Working through nanobody mutations against a TlpA family disulfide reductase

The target is a TlpA family protein disulfide reductase from Gammaproteobacteria, and the sequence may be just one domain of it. Proteins of this family have a thioredoxin-like fold and handle disulfide chemistry through a CXXC motif, here C33-G34-P35-C36.

Target sequence: MQELEWVRADDLLPLLESHRGKVVLVNFWATWCGPCIHEIPALINLREKLDPSRFALVAISLDDQADAAWLVPEFIETRFPEWHSYLNGEFEDYLLVEELDPFWPGVMPANYVIGPDGSIVRTLLGGHSEEQFEEAVLAAMPAD

The binder is a nanobody of 112 residues, numbered sequentially along the chain shown rather than by an antibody scheme.

Starting binder: EVQLVESGGGLVQAGGSLRLSCVASGITIDDYSLAWYRQPPGNERDWVATIFEDETFYADSVKGRFTVSRDNAKNTLYLQMNSLEPEDTATYYCWDGDYRIWGQGTLVTVSS

In silico complex, binder last:
């Protein structure tokens, strides 16, 4: 079983900075969140169709720390083996999400499109289609 | 102006039923991710149910008892709540994911 990396609030912005120059889609999800799970295939398809030199997907599970280390890897291996995710290293989900979005209303899934300069250019809260994700990501890409 | 207005809350005995409505104005709700959340007294807002791309999703605590649906002709989201328990006592809110807005909430109180 693969050991997933933990992300604390202090780690989040440095993690996003490591992708500078790319559009980053930050996805907050959980194994208990039906609509989060429903959109995972769309996010996988988007990652596969876009150029990895220009786009990165950063998924972070908000599953409770008590269960996340075993629950999330097993869920991924069983349901979506090509899905890659970090784990939430904070006690509460809002502590991590609010590091990125201080006004997060507590809605899941939560998706943030980060432009190449590190700014949030689009927020997608609640379930969205592949077409909606693609439109948001492509709009954030610099012209060639 | 885009607005969501919940109604249908009230006092009900345990085991009873209520139907909540969320009427949207300024938008058409036919393709949007729509959800119900609830906030029990003194607690955080919890996810209850979502309708998205004609599929429905439910929190474990309400599965089999609650049904979310929509009527596009009336621009309305519904939550049918059956077999209500005191733990279902909360202010219920609807959420629209495309416009990122909440309704004002409707209070449901379930007495034992």
């Amino acid at each position: 079983m693969q050991e997933l990396e933990w992300v604390r609030a202090d780690d989040l912005l440095p993690l996003l900075e490591s992708h500078r120059g790319k559009v980053v889609l930050v996805n907050f999800w959980a194994t208990w969140c039906g609509p989060c799970i429903h959109e995972i295939p769309a996010l996988i398809n988007l990652r596969e169709k876009l150029d990895p030199s220009r786009f990165a997907l950063v998924a972070i599970s908000l599953d409770d720390q008590a269960d996340a280390a075993w629950l999330v890897p097993e869920f991924i291996e069983t349901r979506f083996p090509e899905w890659h995710s970090y784990l939430n290293g904070e006690f509460e989900d809002y502590l991590l999400v609010e590091e990125l979005d201080p006004f997060w209303p507590g809605v899941m899934p939560a998706n943030y499109v980060i432009g190449p300069d590190g700014s949030i250019v689009r927020t997608l809260l609640g379930g969205h289609s592949e077409e909606q994700f693609e439109e948001a990501v492509l709009a954030a890409m610099p012209a060639d | 102006e885009v607005q969501l207005v919940e109604s249908g809350g009230g006092l009900v005995q345990a085991g009873g039923s209520l139907r909540l409505s969320c009427v949207a104005s300024g938008i058409t709700i036919d393709d949007y991710s729509l959800a119900w959340y609830r906030q029990p007294p003194g607690n955080e807002r919890d996810w209850v149910a979502t309708i998205f791309e004609d599929e429905t999703f439910y929190a474990d605590s309400v599965k089999g008892r609650f049904t979310v649906s929509r009527d596009n002709a009336k621009n309305t989201l519904y939550l049918q709540m059956n077999s209500l328990e005191p733990e279902d006592t909360a202010t219920y809110y609807c959420w629209d994911g495309d416009y990122r807005i909440w309704g004002q909430g409707t209070l449901v109180t379930v007495s034992s």

The binding outcomes here, like the structures, are predictions computed from modelled complexes, not measurements. The site sits beside the CXXC motif. It combines a helical patch (G34, P35, H38, E39), a loop at P105 to M108, the strand residues T123 and L125, and the G126 to S129 loop, with Q132 on a nearby helix. It is therefore partly greasy, with a histidine in the middle and many exposed backbone groups.

In the starting model, CDR2 of the binder covered H38 and P35, while W95 in CDR3 and the framework residues Y37 and W102 sat against V107. The side chain of S33 hydrogen-bonded to the backbone of G127. Each candidate below was built from the working design, meaning the best one so far, which at first was the starting binder.

The first candidate carried E53L+G97Q+D98L. In the working design, E53 in CDR2 hydrogen-bonded to target H38, while G97 and D98 in CDR3 only grazed L125, H128 and Q132. For this binder, E53L+G97Q+D98L was predicted to hinder binding, by a large margin, so the working design stood. The model gave no reliable placement. Leucine cannot replace glutamate's hydrogen bond, which may have contributed, but the three changes can't be separated.

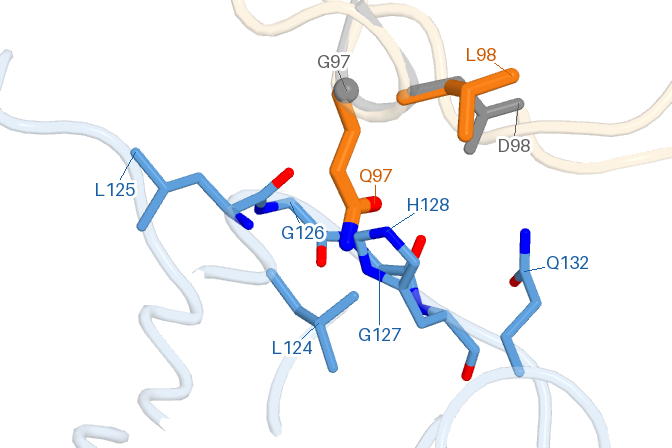
Close-up of G97Q and D98L laid onto the earlier design's pose, with the old side chains gray, the new ones orange and target residues including L125, H128 and Q132 blue. In every panel, a dashed line is a polar contact in that particular model; the text goes by what most predictions agree on, which may be fewer bonds.

Next came a single mutation, I29L, in CDR1. I29 had no steady contact with the target. Put simply, I29L was predicted to make this binder stick to the target much less tightly, and it was not kept. No dependable pose came out of the model, and the contacts don't explain why such a mild swap should cost so much.

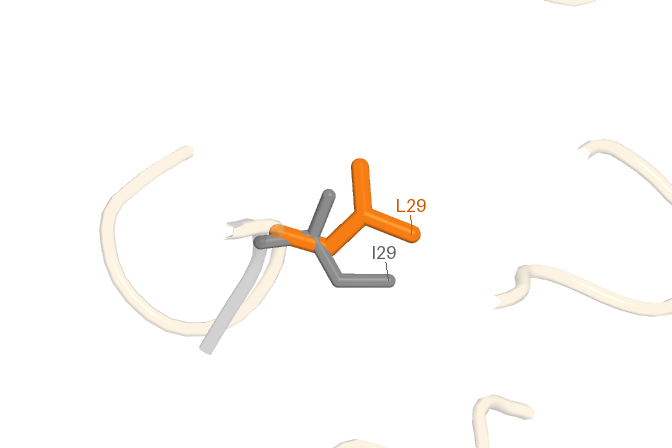
Close-up of I29L laid onto the earlier design's pose, with no target residue close enough to be drawn.

Then W95M was tried in CDR3, where the tryptophan lay against target V107 and L125. The prediction was that W95M would render the binder far less potent at binding the target than the working design, which stayed put. The binder's position could not be modelled with confidence. Methionine is also greasy, so the likely loss is the broad aromatic surface.

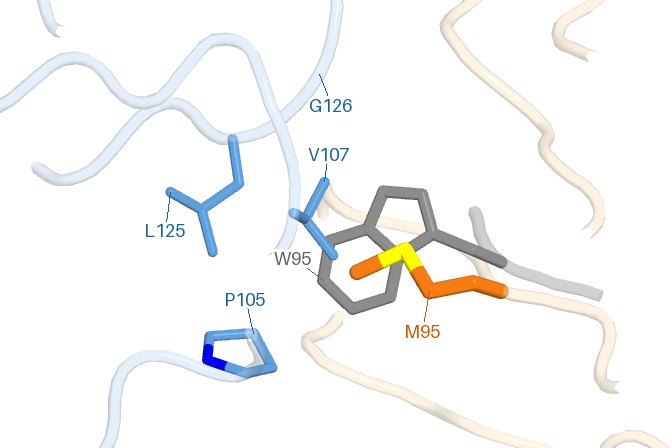
Close-up of W95M, with target residues P105, V107, L125 and G126.

The candidate after that was G97R, again in CDR3, where glycine made only slight contact with L125 and H128. Carrying G97R, the binder was predicted to bind far worse than the working design, so the mutation was dropped. The modelled interface was no longer trustworthy. Arginine is long and charged, and this spot beside the target's loop may not have room for it.

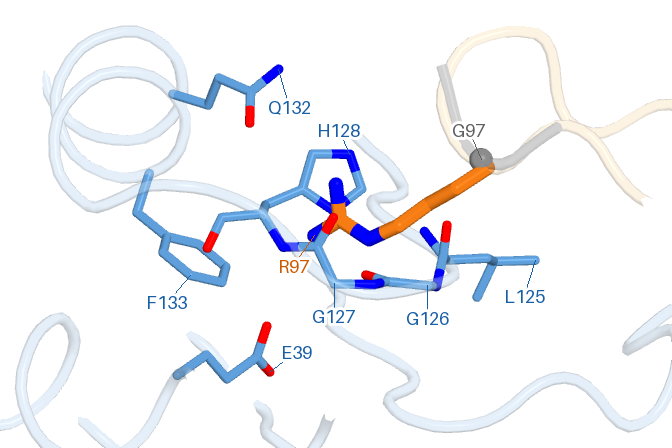
Close-up of G97R laid onto the earlier design's pose, with target residues including E39, L125, H128 and Q132.

F52K+E53R+E55N rewrote much of CDR2. F52 had covered H38, G127 and H128, E53 had hydrogen-bonded to H38, and E55 had rested against H38. Binder against the target, this was a predicted regression from the working design, and a large one, so nothing carried forward. The model found no firm placement. The set swapped an aromatic ring for a charge and removed both acids near H38, but which change mattered most is unknown.

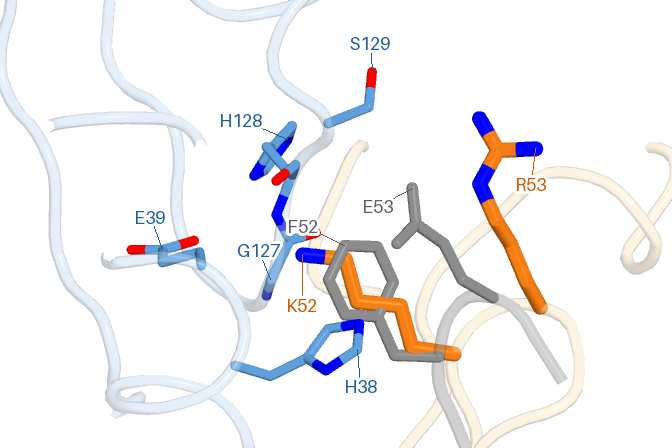
Close-up of F52K and E53R laid onto the earlier design's pose, with target residues H38, E39, G127, H128 and S129.

Another triple followed, F57G+W95G+D98E. F57 in CDR2 had lain across G34, P35 and H38, W95 held V107 and L125, and D98 brushed H128 and Q132. For this binder, F57G+W95G+D98E was predicted to hinder binding severely, leaving the working design unchanged. No credible pose remained. Two large aromatic side chains had gone, which probably stripped away much of the greasy contact; the part played by D98E can't be told.

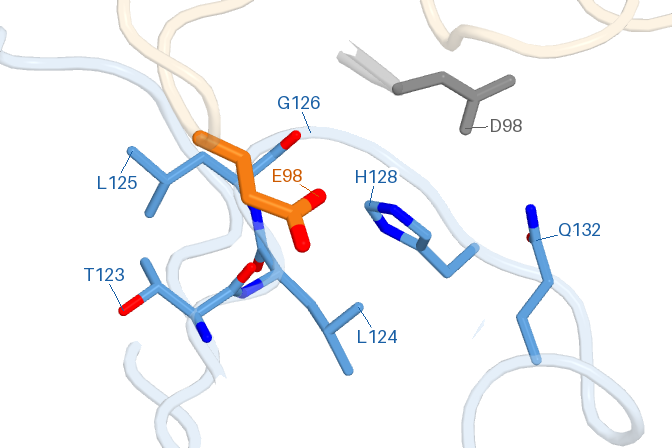
Close-up of D98E laid onto the earlier design's pose, with target residues including L125, H128 and Q132.

E55D tested a subtle point in CDR2, where E55 rested against H38. Put simply, E55D was predicted to make this binder stick to the target much less tightly, and E55 stayed. The model could not place the binder confidently. Aspartate keeps the negative charge but is shorter, so reach toward H38 may matter, though the size of the drop is more than that contact readily explains.

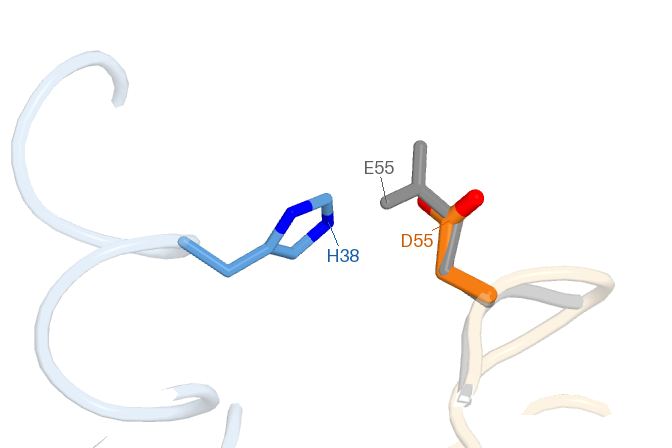
Close-up of E55D laid onto the earlier design's pose, with target residue H38.

I29L came back in company, as I29L+F57Y+G97S. At this point I29 still had no steady target contact, F57 covered G34, P35 and H38, and G97 barely reached L125 and H128. The prediction was that I29L+F57Y+G97S would render the binder far more potent at binding the target than the working design, and all three mutations were carried forward. Y57 kept the old packing and added a hydrogen bond to H38. The side chain of S97 hydrogen-bonded to the backbone of L125, its own backbone hydrogen-bonded to H128, and it also sat against G126. L29 still touched nothing steadily. The new polar contacts are a plausible cause, but the gain belongs to the set; I29L alone had been predicted to do badly in the starting binder.

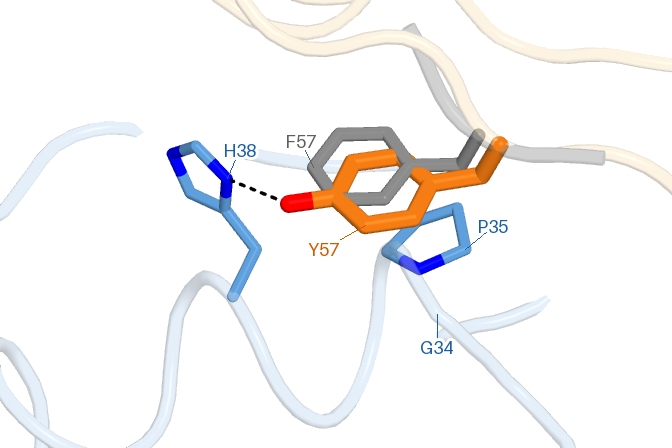
Close-up of F57Y, with target residues G34, P35 and H38.

On that new working design, Y32D was tried in CDR1, where Y32 had been in contact with S129 and Q132. Carrying Y32D, the binder was predicted to bind better than the working design, a plain gain rather than a huge one, so D32 was kept. D32 had no steady target contact, so the gain came despite a lost contact, and the contacts don't explain it.

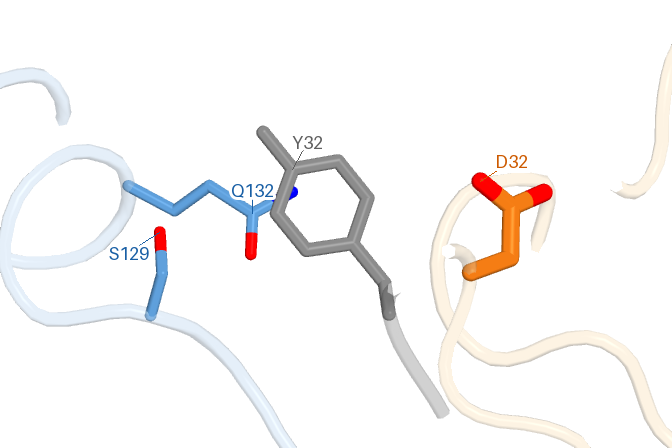
Close-up of Y32D, with target residues S129 and Q132.

Y57V then probed the new tyrosine by itself. Y57 packed against G34, P35 and H38 and hydrogen-bonded to H38. Binder against the target, this was a predicted regression from the working design, again a large one, and Y57 remained. The model offered no solid placement. Valine is smaller, not aromatic and unable to make the hydrogen bond, so any of those losses could be responsible.

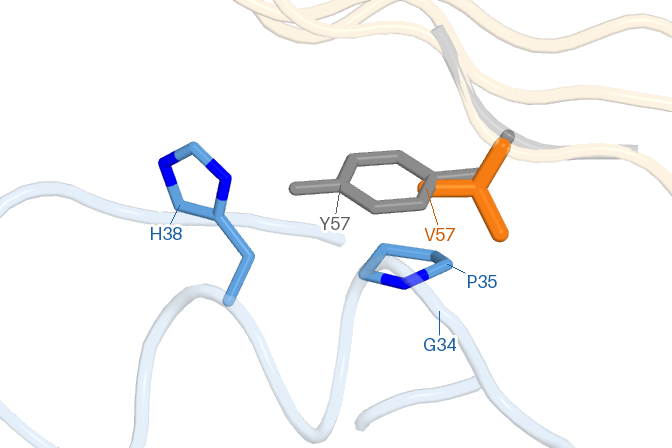
Close-up of Y57V laid onto the earlier design's pose, with target residues G34, P35 and H38.

F52G+S97P+R100S hit both loops. In the working design F52 now reached P35, H38, E39, G127 and H128, S97 held the backbone of L125 and touched G126, and R100 made slight contact with T123. For this binder, F52G+S97P+R100S was predicted to hinder binding strongly, and none of it was kept. No pose could be relied on. Glycine removes the ring at 52 and proline lacks serine's hydroxyl, but the combination hides their separate costs.

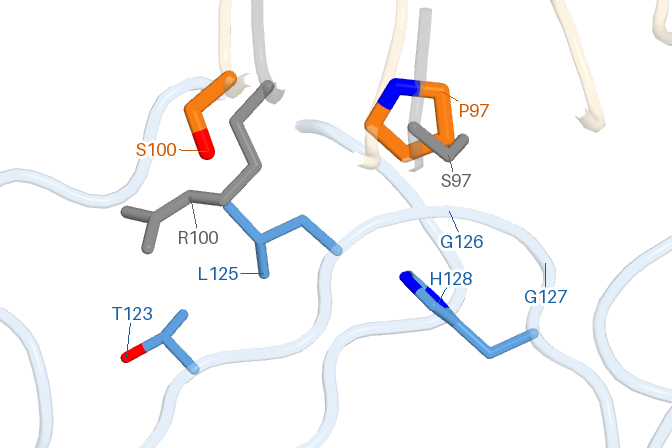
Close-up of S97P and R100S laid onto the earlier design's pose, with target residues including T123, L125, G126 and H128.

F52N isolated position 52, with the phenylalanine still spread over P35, H38, E39, G127 and H128. Put simply, F52N was predicted to make this binder stick to the target much less tightly, so F52 stayed. The modelled placement was again unreliable. Asparagine is small and polar, a likely poor stand-in for a greasy ring.

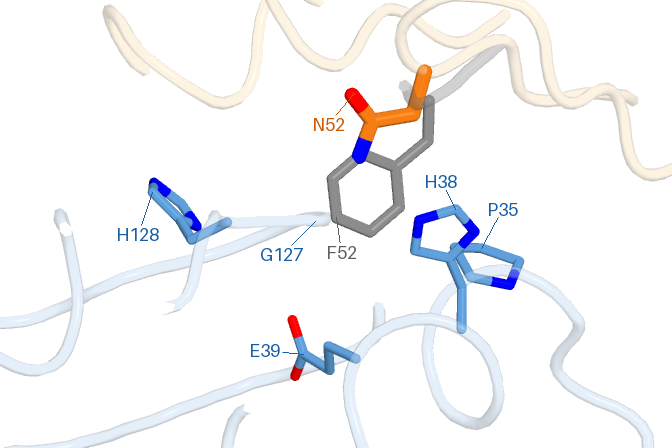
Close-up of F52N laid onto the earlier design's pose, with target residues P35, H38, E39, G127 and H128.

F52Y+E53R+Y99K came next. F52 had its broad contact, E53 both hydrogen-bonded to and packed against H38, and Y99 in CDR3 had no steady target contact. The prediction was that F52Y+E53R+Y99K would render the binder far less potent at binding the target than the working design, which was retained. The model settled on no convincing pose. Reversing the charge at 53 is a reasonable suspect, but F52Y was never tested alone, so tyrosine at 52 remains an open question.

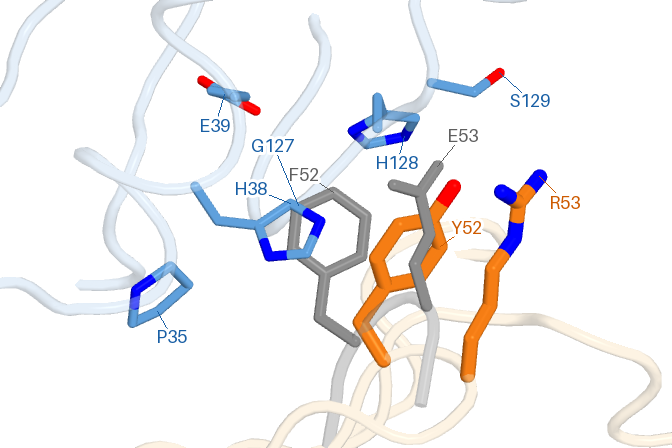
Close-up of F52Y and E53R laid onto the earlier design's pose, with target residues including P35, H38, E39 and H128.

F52A+E55M+S97E followed. F52 lay over P35, H38 and the G127-H128 stretch, E55 rested on H38, and S97 hydrogen-bonded to the backbone of L125 and touched G126. Carrying F52A+E55M+S97E, the binder was predicted to bind far worse than the working design, and the set was discarded. No placement could be trusted. Alanine gives up most of the greasy surface at 52, which probably hurt, though the other two may have too.

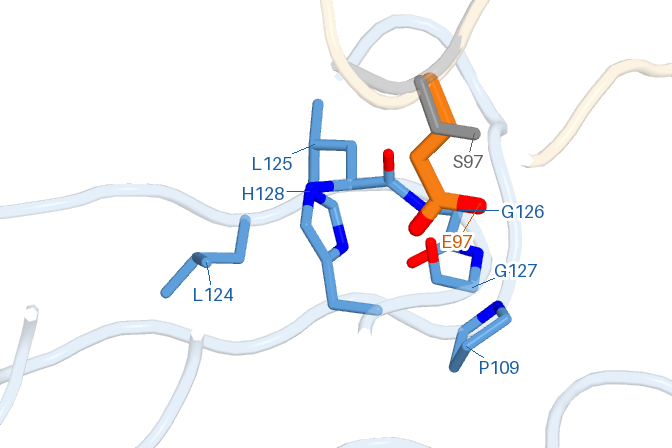
Close-up of S97E laid onto the earlier design's pose, with target residues including L125, G126, G127 and H128.

Y57V+W95N+S97D changed three contact residues together: Y57 on G34, P35 and H38, W95 on V107 and L125, and S97 on L125 and G126. Binder against the target, this was a predicted regression from the working design, and a large one, so all three were left out. The model lost any confident placement. Y57V had already been predicted to cost a great deal alone, so this says little about S97D.

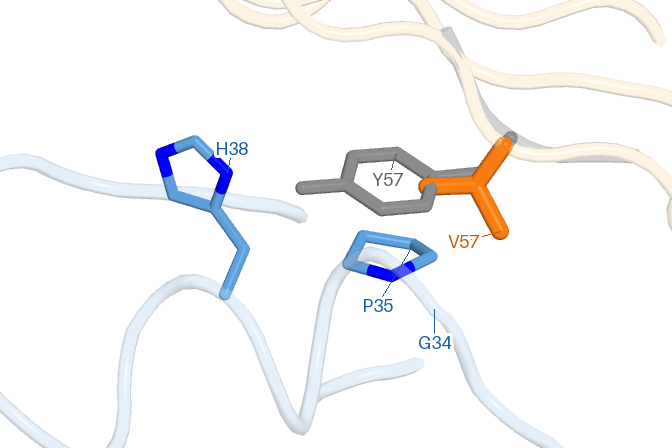
Close-up of Y57V laid onto the earlier design's pose, with target residues G34, P35 and H38.

The last candidate was F52L, replacing the ring that covered P35, H38, E39, G127 and H128. For this binder, F52L was predicted to hinder binding badly, and F52 was kept. This time there was a contact to read: L52 sat against V107 instead, having left its former partners. Leucine is greasy but not aromatic, so greasiness alone seems not to be enough here.

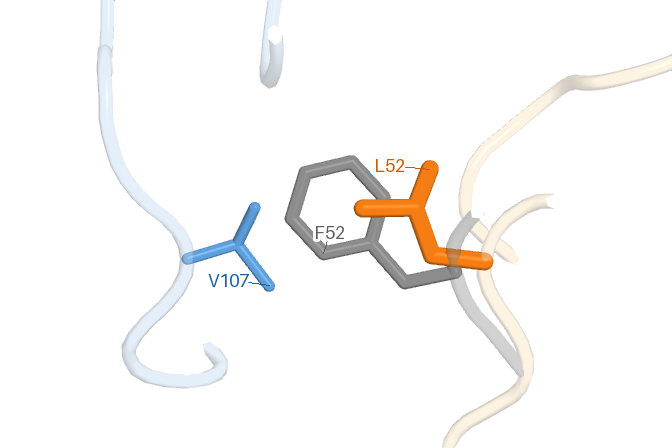
Close-up of F52L, with the old binder laid onto the new pose and target residue V107.

The overall best was therefore the starting binder plus I29L+Y32D+F57Y+G97S, predicted to bind far better than where it began.

Final binder: EVQLVESGGGLVQAGGSLRLSCVASGITLDDDSLAWYRQPPGNERDWVATIFEDETYYADSVKGRFTVSRDNAKNTLYLQMNSLEPEDTATYYCWDSDYRIWGQGTLVTVSS

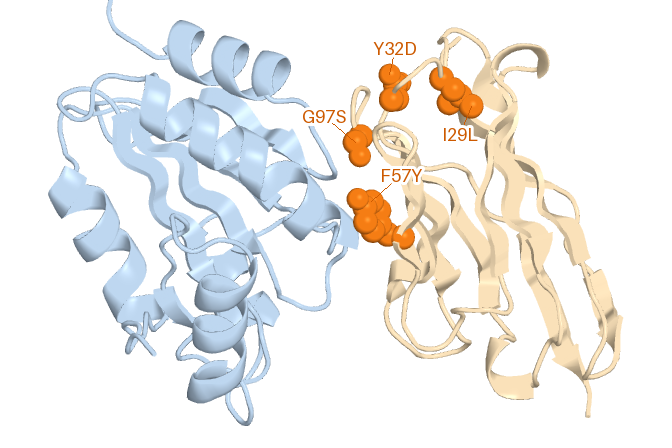
The whole final complex, target pale blue and binder pale orange, with the side chains that differ from the start as orange spheres.

What this target wants, going by what the predictions favor, is a large aromatic group at three positions. F52 spans P35, H38 and the G127-H128 loop, and losing its ring to asparagine or leucine alone was costly. Position 57 favors tyrosine, which covers G34 and P35 and hydrogen-bonds to H38; valine was a poor swap. W95 fills the greasy spot by V107 and L125, where even methionine fell short.

Around H38, keep the acids. E55 should stay glutamate, since even aspartate was predicted to fail, and E53 is best left alone, although its changes were only tried in combinations. At 97, a small polar serine fits the L125 backbone and G126, while arginine looked bad alone; larger, acidic or proline replacements appeared only in failing sets. D98 hydrogen-bonds to Q132 in the final model and is worth keeping, with the same caution. Leave S33, Y37, W47, T50 and W102 in place too, as they make contacts but were never varied. Finally, positions 29 and 32 are a reminder that contacts don't tell everything: both shifted the predictions in ways the interface doesn't account for.